Designing a minibinder against nucleoid-associated protein BWY23_00832

The target was nucleoid-associated protein BWY23_00832, from unclassified Spirochaetota.

Target sequence: MLKGLGDLGQIMKMQKEMKNIQKKIQKTKIEGQSSDGSVKVTVNGEFSLLDISISEELVRSGDVKKIEKMVSSAVNDAITKAKDFSAEEMKKIAGGMDLGSLFK

Starting binder sequence: SLARELRDVIAELVPGRNGRFLARFFRVMFEAAPPESLREQIAEIREARAAIGDQEAFEDAVTRILLRHLLEYRRRKRREAAQ

A model of the two together, with the target as the first chain:
């Protein structure tokens, strides 16, 4: 019975922390780049595309297929980094749970 | 899978960025969740849908259901590690 009341307080604290993490993920910009560095892409932690930057050299090449491949490469890199970032932030709630138990 | 079913239920009943965040958050946190916990979460969410008309109140209830199961899961894992 008393554990149930303490759990409610802990759950509400965790819910508040989730909202803080969600805001941080929304605001954080993550940059990826193509394998050759010719394209750079910026996303946020929710995977919204914010910017694409393509080198003048790649544009002047006139190689449409290469441009498409490098943009795809840069987007995938940005998404992978954003996934890793957001997962790391989310795991902080679990770390707080474990630390709290250790200090009882 | 039950894990995919839970994510699909969340996506269906909690639309938009909040549902996507919840589904991803609990996918990250529950990679090895026991099947019985997943079944209970799905059932509790559906019961909350039937009982709560206000969408904001419903989404808060979903969040608390998922967090309670996460807290119980983490405590069980801690007990097992201490044996």
């Amino acid at each position: 019975m008393l554990k149930g009341l303490g759990d409610l307080g802990q759950i509400m604290k965790m819910q508040k922390e989730m909202k803080n993490i969600q805001k941080k993920i929304q605001k954080t910009k993550i940059e990826g780049q193509s394998s050759d560095g010719s394209v750079k892409v910026t996303v946020n932690g929710e995977f919204s595309l914010l910017d694409i930057s393509i080198s003048e050299e790649l544009v002047r090449s006139g190689d449409v297929k290469k441009i498409e491949k490098m943009v795809s490469s840069a987007v995938n890199d940005a998404i992978t980094k954003a996934k890793d970032f957001s997962a790391e932030e989310m795991k902080k709630i679990a770390g707080g749970m474990d630390l709290g138990s250790l200090f009882k | 899978s039950l894990a995919r079913e839970l994510r699909d239920v969340i996506a269906e009943l909690v639309p938009g960025r909040n549902g996507r965040f919840l589904a991803r958050f609990f996918r990250v946190m529950f990679e090895a969740a026991p099947p019985e916990s997943l079944r209970e979460q799905i059932a509790e969410i559906r019961e909350a849908r039937a009982a709560i008309g206000d969408q904001e109140a419903f989404e808060d209830a979903v969040t608390r259901i998922l967090l309670r199961h996460l807290l119980e899961y983490r405590r069980r894992k801690r007990r097992e590690a201490a044996q």

All structures, and every verdict on whether a swap helped, hurt or preserved binding, came from computation rather than measurement.

Round 1. The swap was threonine 63 to serine, in the binder's fourth helix. Thr63 had packed against the target's Gln15 and Met18. The swap seemed to leave predicted affinity higher, and this design became the running best. Ser63 gave up that packing and formed a hydrogen bond to Gln15. Serine keeps the hydroxyl but lacks the methyl group, which may have let it meet the glutamine's amide more easily.

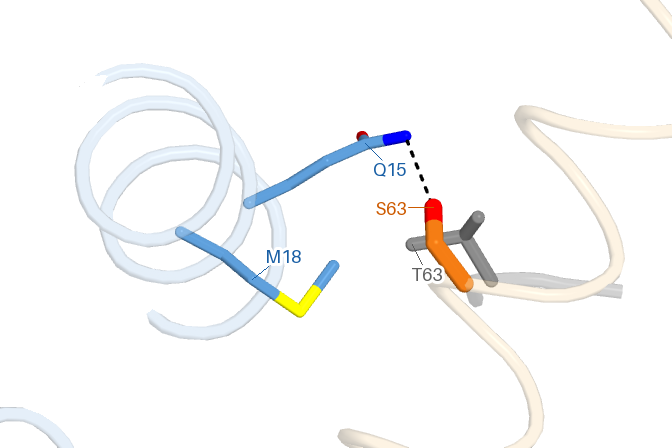
Threonine 63 to serine, with the old side chain in gray, the new one in orange and the target's Gln15 and Met18 in blue. Dashes in these pictures mark polar contacts in a single prediction; the text counts only contacts that most of the models share.

Round 2. Leucine 71 to isoleucine altered a fourth-helix residue that lay against the target's Asp7, Gln10 and Met97. The model made this likely a poorer binder than the running best. Ile71 kept Gln10 and Met97 but traded Asp7 for Ile11. Isoleucine branches close to the backbone and suits a helix less well than leucine, though so modest a rearrangement offered no firm explanation.

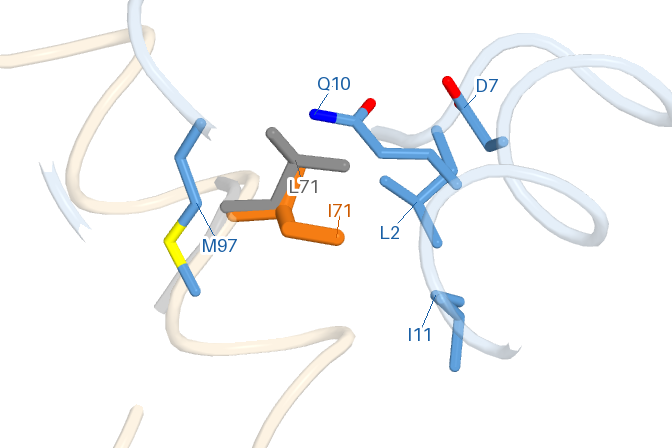
Leucine 71 to isoleucine, with the target's Asp7, Gln10, Ile11 and Met97.

Round 3. Two swaps came together in the second helix: leucine 22 to aspartate and arginine 24 to tyrosine. Leu22 had touched the target's Met18, while Arg24 had packed against Phe47, Lys83 and Met90 and hydrogen-bonded to Ser86 and the Lys83 backbone. The predicted outcome for engagement of the target was a large loss. Neither new residue held a steady contact, and the binder's Phe21 lost the target's Met90. A charge beside methionine or a rigid ring replacing a flexible chain could each have been responsible.

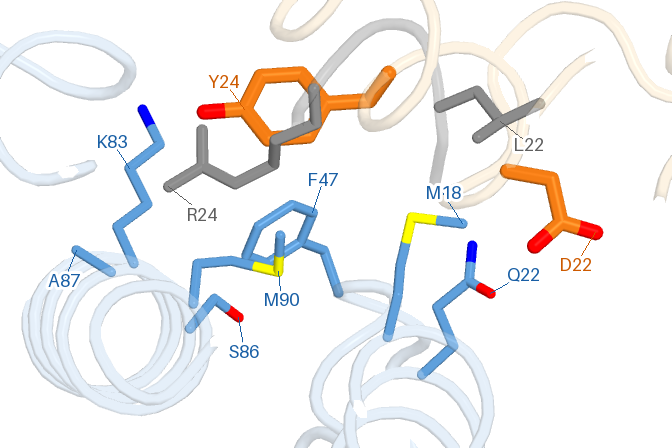
Arginine 24 to tyrosine and leucine 22 to aspartate, with the target's Met18, Phe47, Lys83, Ser86 and Met90.

Round 4. Arginine 64 to proline replaced a fourth-helix side chain that rested on the target's Ile11 and Gln15. It was flagged as a possible loss of predicted affinity and was not kept. Pro64 reached only Gln15. Proline is short and cannot donate a helical backbone hydrogen bond, either of which might have mattered in this design.

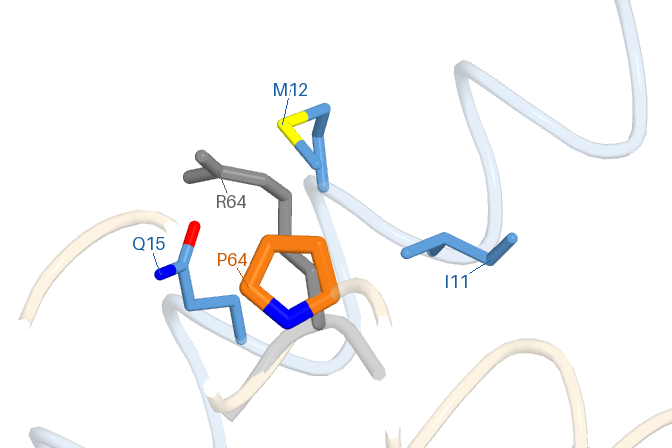
Arginine 64 to proline, with the target's Ile11, Met12 and Gln15.

Round 5. Arginine 24 to methionine was paired with arginine 74 to glutamate. Arg24 had packed on the target's Phe47, Lys83 and Met90 and bonded to Ser86 and the Lys83 backbone; Arg74 had touched Met97 and formed a salt bridge with Asp98. Incorporating both was predicted to boost affinity, making this the running best. Met24 kept Phe47 and Met90 without the hydrogen bonds, and Glu74 kept Met97 without the salt bridge. The binder's Arg75 gained the target's Leu99 and a hydrogen bond to the Asp98 backbone. A flexible, nonpolar chain plausibly suited Phe47 and Met90, but neither swap could be credited alone.

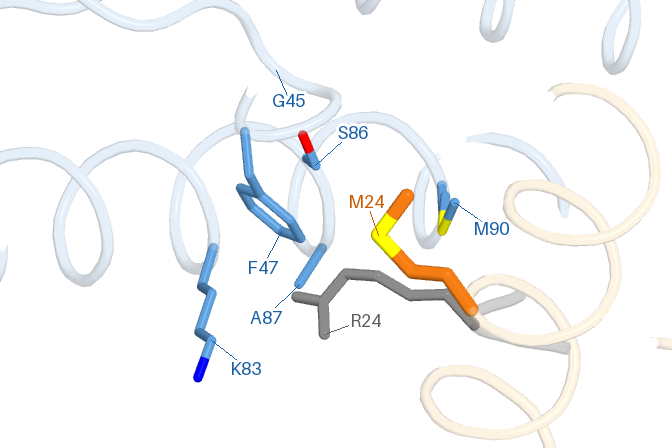
Arginine 24 to methionine, with the target's Phe47, Lys83, Ser86 and Met90.

Round 6. Leucine 71 to isoleucine was tried on the new running best, where Leu71 still touched the target's Asp7, Gln10 and Met97. It appeared to leave predicted affinity about where it was, and leucine stayed. Ile71 lost Asp7 but added Ile11 and Met14, whose nonpolar surfaces may have compensated. Set beside round 2, this suggested that a swap's cost could depend on the rest of the binder.

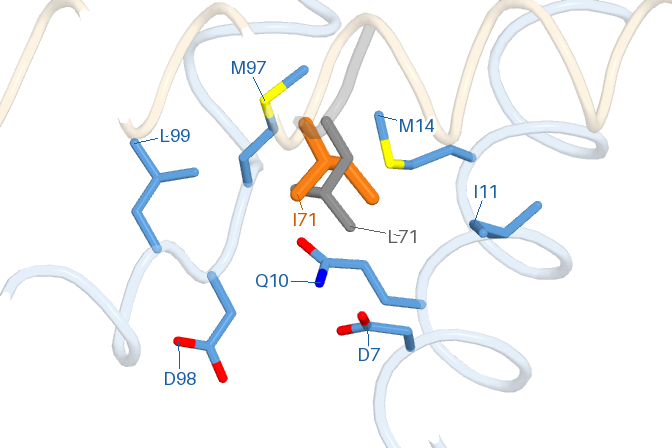
Leucine 71 to isoleucine, with the target's Asp7, Gln10, Ile11, Met14 and Met97.

Round 7. Valine 28 to phenylalanine enlarged a second-helix residue that sat against the target's Ala87, Met90 and Lys91. The prediction was for a far poorer binder than the running best. The binder shifted on the target, and Phe28 ended up against Leu102, Phe103 and Lys104 at the end of the target chain. The ring was probably too large for the space that valine had filled.

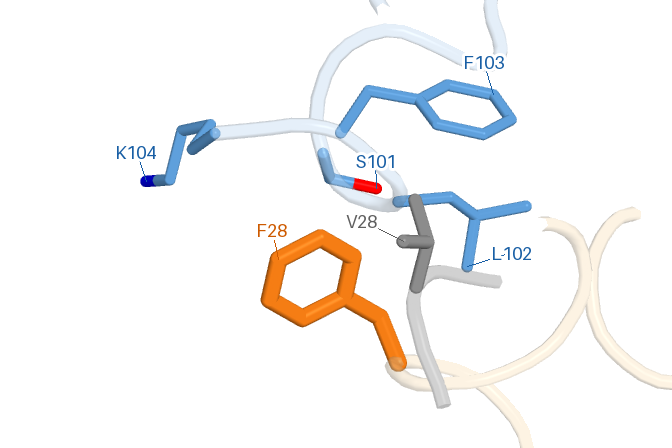
Valine 28 to phenylalanine, with the old binder laid onto the new pose beside the target's Ser101, Leu102, Phe103 and Lys104.

Round 8. Asparagine 18 to leucine came with methionine 29 to lysine, both in the second helix. Asn18 had hydrogen-bonded to the target's Gln22, and Met29 had packed on Met90 and Lys91. The computed outcome was a large loss in engagement. Leu18 only grazed Gln22, Lys29 found no lasting partner, and the binder's Val28 lost its packing too. Leucine's side chain cannot hydrogen-bond, and lysine may have been repelled by the target's Lys91, but the two effects were not separated.

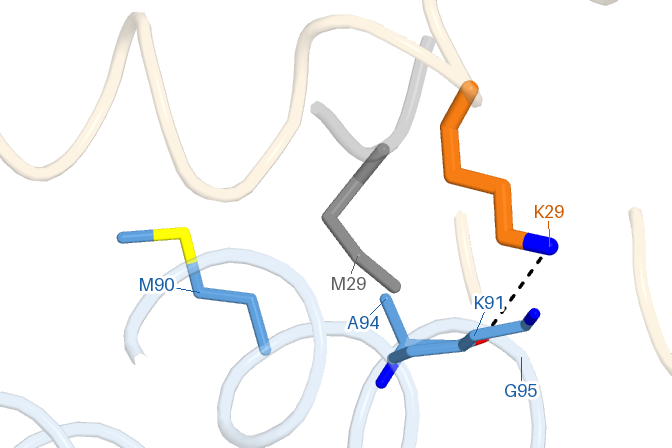
Methionine 29 to lysine, with the target's Met90, Lys91 and Ala94.

Round 9. Leucine 67 to phenylalanine and arginine 79 to methionine both fell in the fourth helix. Leu67 had packed on the target's Met14, Gln15 and Met18, whereas Arg79 had no steady contact. The pair was flagged for a large drop in predicted affinity. Phe67 added Ile11 and Ile93, and Met79 stayed clear, but the binder's Arg78 and Ala82 lost the target's Leu102. The ring may have wedged the helix outward, although the second swap could not be excluded.

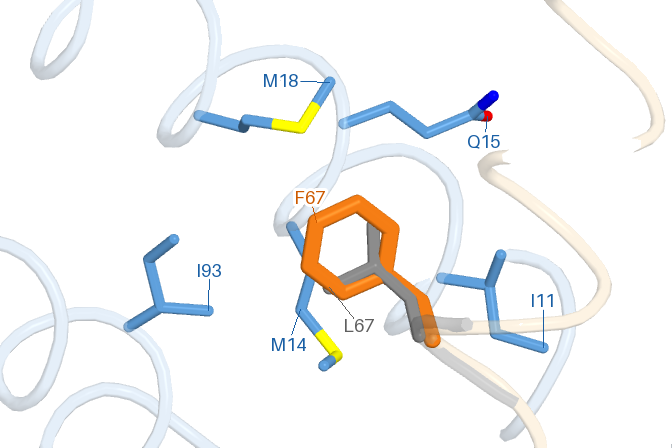
Leucine 67 to phenylalanine, with the target's Ile11, Met14, Gln15, Met18 and Ile93.

Round 10. Glutamate 31 to proline, in a loop with no steady target contact, accompanied arginine 64 to proline. Arg64 had again rested on the target's Ile11 and Gln15. Incorporating the two was not expected to alter affinity appreciably, and the running best stood. Pro31 made no contact, and Pro64 kept only Gln15, as in round 4. Small packing gains by the binder's Phe21, Met29 and Ser63 may have offset any cost this time.

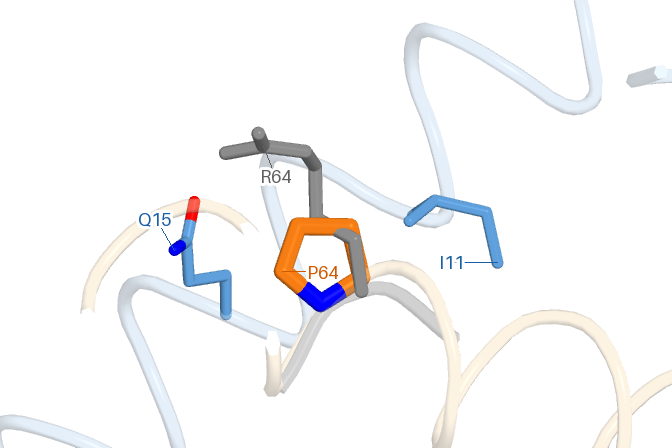
Arginine 64 to proline, with the target's Ile11 and Gln15.

Round 11. The swaps were glutamate 59 to aspartate and tyrosine 73 to histidine, at fourth-helix positions without steady target contacts. They seemed to leave predicted affinity much where it was, and neither was kept. The new residues also stayed off the target, which probably explained why they mattered so little.

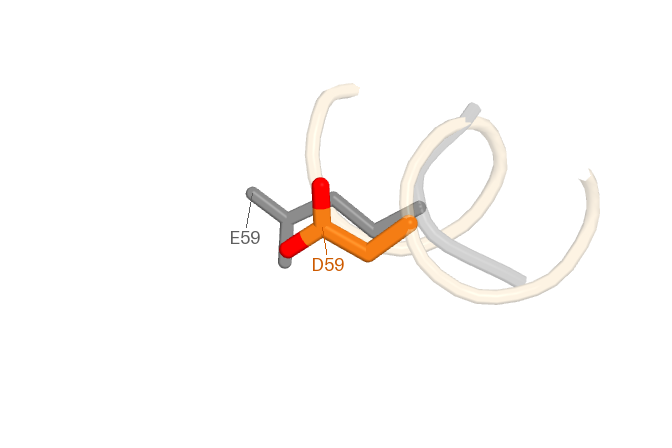
Glutamate 59 to aspartate, with no target residue near enough to be drawn.

Round 12. Arginine 64 to methionine was combined with arginine 75 to proline. Arg64 had touched the target's Ile11 and Gln15; Arg75 had made a salt bridge to Asp7, bonded to the Asp98 backbone and packed on Leu99. The result was predicted to bind far more poorly than the running best. Met64 preserved both contacts, but Pro75 touched only Met97, and the binder's Arg78 lost the target's Leu99 and Leu102. Proline was the likelier cause, since it removed the polar links and could bend the helix, though it was not tested alone.

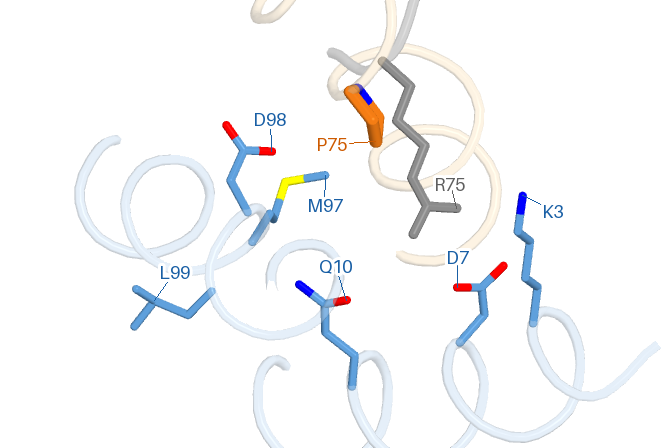
Arginine 75 to proline, with the target's Asp7, Met97, Asp98 and Leu99.

Round 13. Glutamine 41 to methionine, in the third helix, came with leucine 70 to alanine, in the fourth. Gln41 had no steady target contact, and Leu70 had leaned on the target's Met97. The modelled outcome for engagement was essentially no change, so both were dropped. Met41 stayed off the target, and Ala70 hardly reached Met97. Leucine's packing there appeared dispensable, perhaps because the binder's Leu71 and Glu74 also covered that methionine.

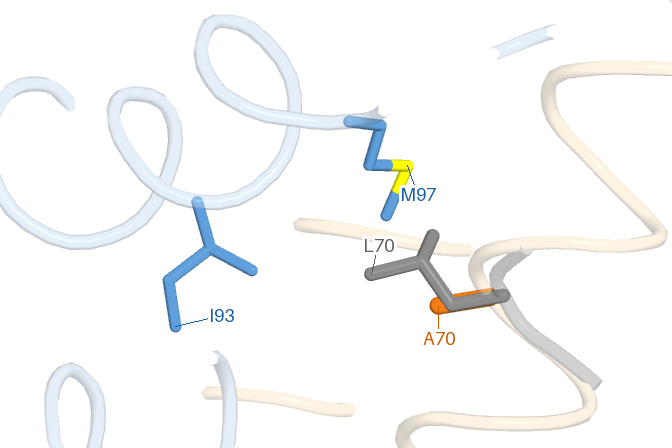
Leucine 70 to alanine, with the target's Ile93 and Met97.

Round 14. Glutamate 59 to aspartate was made alone, at a position with no lasting target contact. It was flagged as probably neutral for predicted affinity and was not kept. Asp59 made no contact either. Shortening an acidic side chain away from the target presumably changed little, in agreement with round 11.

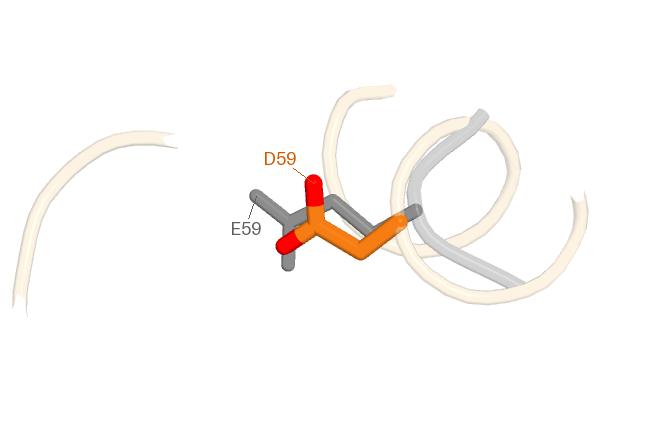
Glutamate 59 to aspartate, with no target residue within drawing range.

Round 15. Arginine 27 to glutamate reversed a charge in the second helix, where Arg27 had no steady target contact. Incorporating it was predicted to reduce affinity sharply. Glu27 had no partner either, yet the binder's Leu70, Leu71 and Glu74 all lost the target's Met97. Direct contacts did not explain this; the reversal may have disturbed the binder's own structure or its overall electrostatics.

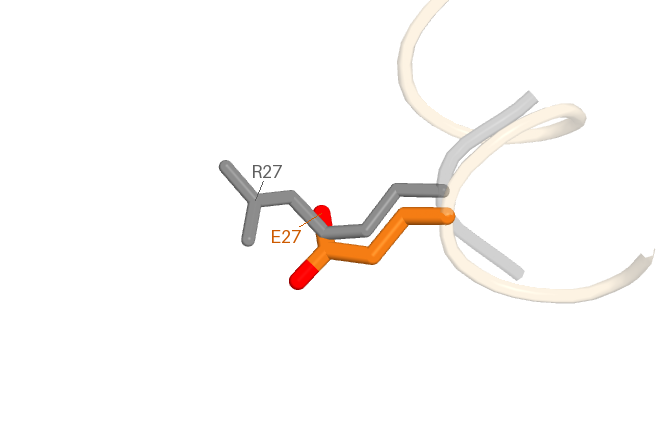
Arginine 27 to glutamate, with no target residue close enough to appear.

Round 16. Arginine 78 to alanine trimmed a fourth-helix side chain that had lain against the target's Leu99 and Leu102. The swap appeared to leave computed affinity about where it was, and arginine was retained. Ala78 merely brushed the two leucines, and no other contacts changed. This packing against a target loop probably contributed little.

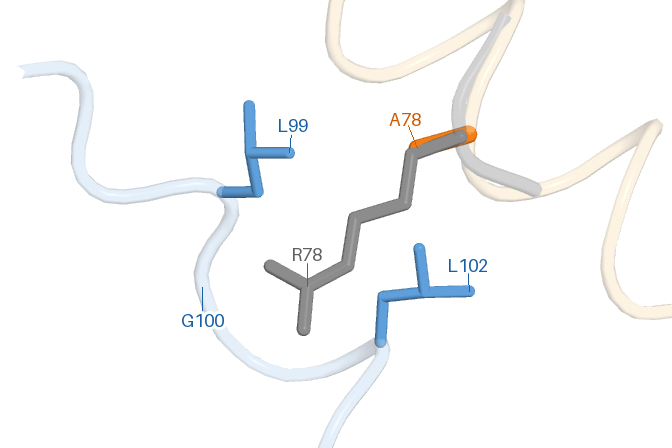
Arginine 78 to alanine, with the target's Leu99, Gly100 and Leu102.

Round 17. Glutamate 74 to threonine changed a residue that had packed on the target's Met97. The model rated it likely a poorer binder than the running best. Thr74 kept Met97 and added Leu102, but the binder's Arg75 and Arg78 lost the target's Leu99, and Arg75 lost its bond to the Asp98 backbone. Glutamate favors helices more than threonine does and may have helped position the nearby arginines.

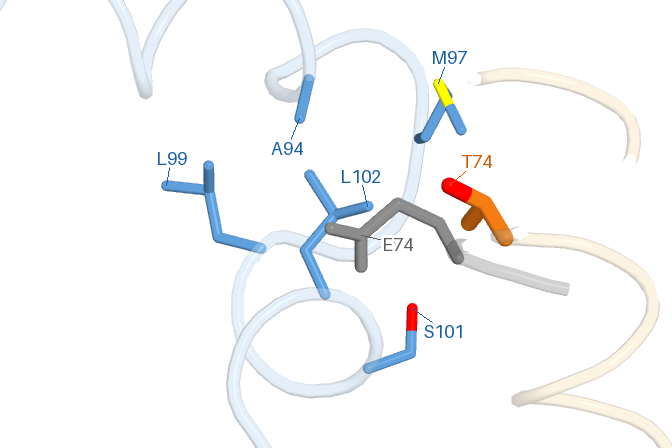
Glutamate 74 to threonine, with the target's Met97, Leu99 and Leu102.

Round 18. Asparagine 18 to valine was paired with glutamate 74 to alanine. Asn18 had hydrogen-bonded to the target's Gln22, and Glu74 had touched Met97. The predicted outcome for engagement was a large loss. Val18 scarcely met Gln22, Ala74 lay against Leu99 and Leu102 instead of Met97, and the binder's Arg75 again lost its hold on that loop. Both the missing hydrogen bond and the rearranged loop contacts could have contributed.

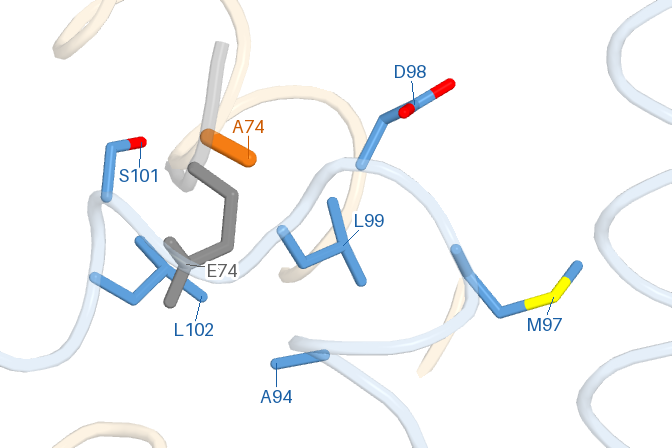
Glutamate 74 to alanine, with the target's Met97, Asp98, Leu99 and Leu102.

Round 19. Asparagine 18 to arginine came with leucine 71 to valine. Asn18 had bonded to the target's Gln22, and Leu71 had packed on Asp7, Gln10 and Met97. The pair was flagged as a possible loss of predicted affinity and was set aside. Arg18 lost the hydrogen bond and sat near the target's positively charged Lys19, while Val71 touched only Met14 and Met97. Charge repulsion and a shorter reach were both plausible causes.

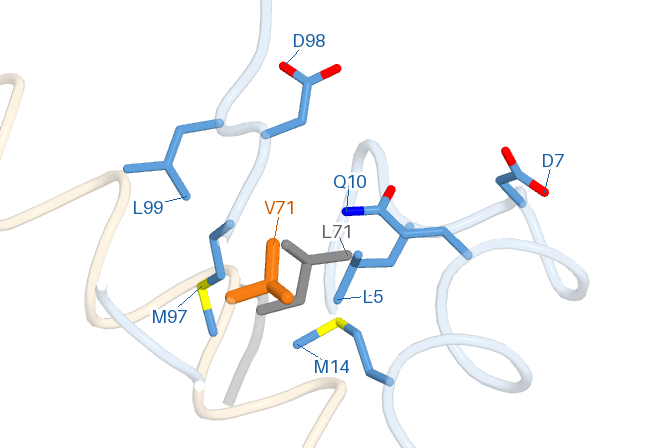
Leucine 71 to valine, with the target's Asp7, Gln10, Met14 and Met97.

The best design overall came from round 5 and carried threonine 63 to serine, arginine 24 to methionine and arginine 74 to glutamate. It was predicted to bind far better than the starting design, with a confidently modelled interface.

Final binder sequence: SLARELRDVIAELVPGRNGRFLAMFFRVMFEAAPPESLREQIAEIREARAAIGDQEAFEDAVSRILLRHLLEYERRKRREAAQ

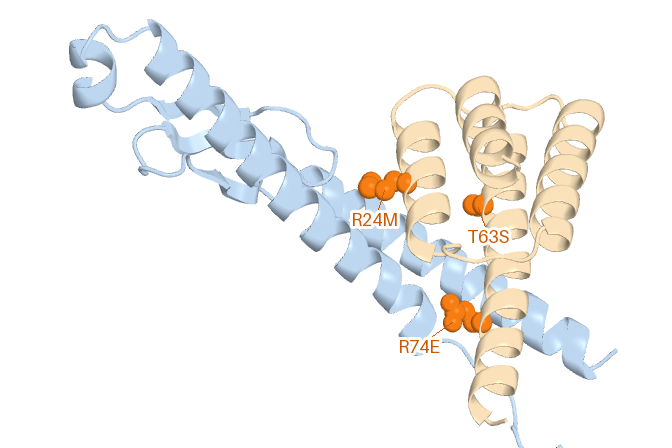
The whole final complex, with the target in pale blue, the binder in pale orange and the side chains that differ from the start as orange spheres.

The predictions favored a nonpolar core on the binder's second and fourth helices. Phe21 and Phe25 covered the target's Met18 and Met90, though neither was varied. Around them, the preferred choices were flexible methionines at binder positions 24 and 29, a small valine at 28, and leucines at 67 and 71, facing the target's Met14, Met18, Phe47, Met90 and Met97.

At the edges, the predictions favored well-placed polar groups: the binder's Ser63 for the target's Gln15, Asn18 for Gln22, and Arg75 for Asp7 and the Asp98 backbone. Every design that replaced Asn18 fared worse, although each carried a second swap. Glutamate was preferred to threonine at binder position 74, and Arg27 was worth keeping despite having no steady contact. Positions 41, 59, 70, 73 and 78 tolerated the swaps tried.

The clearest things to avoid were a bulky ring at binder position 28 and a negative charge at 27. Paired swaps also cautioned against aspartate at 22, tyrosine at 24, phenylalanine at 67, proline at 75, and positive charges at 18 or 29, near the target's lysines. Overall, the predictions favored side chains that fitted the available space over those that simply touched more of the target.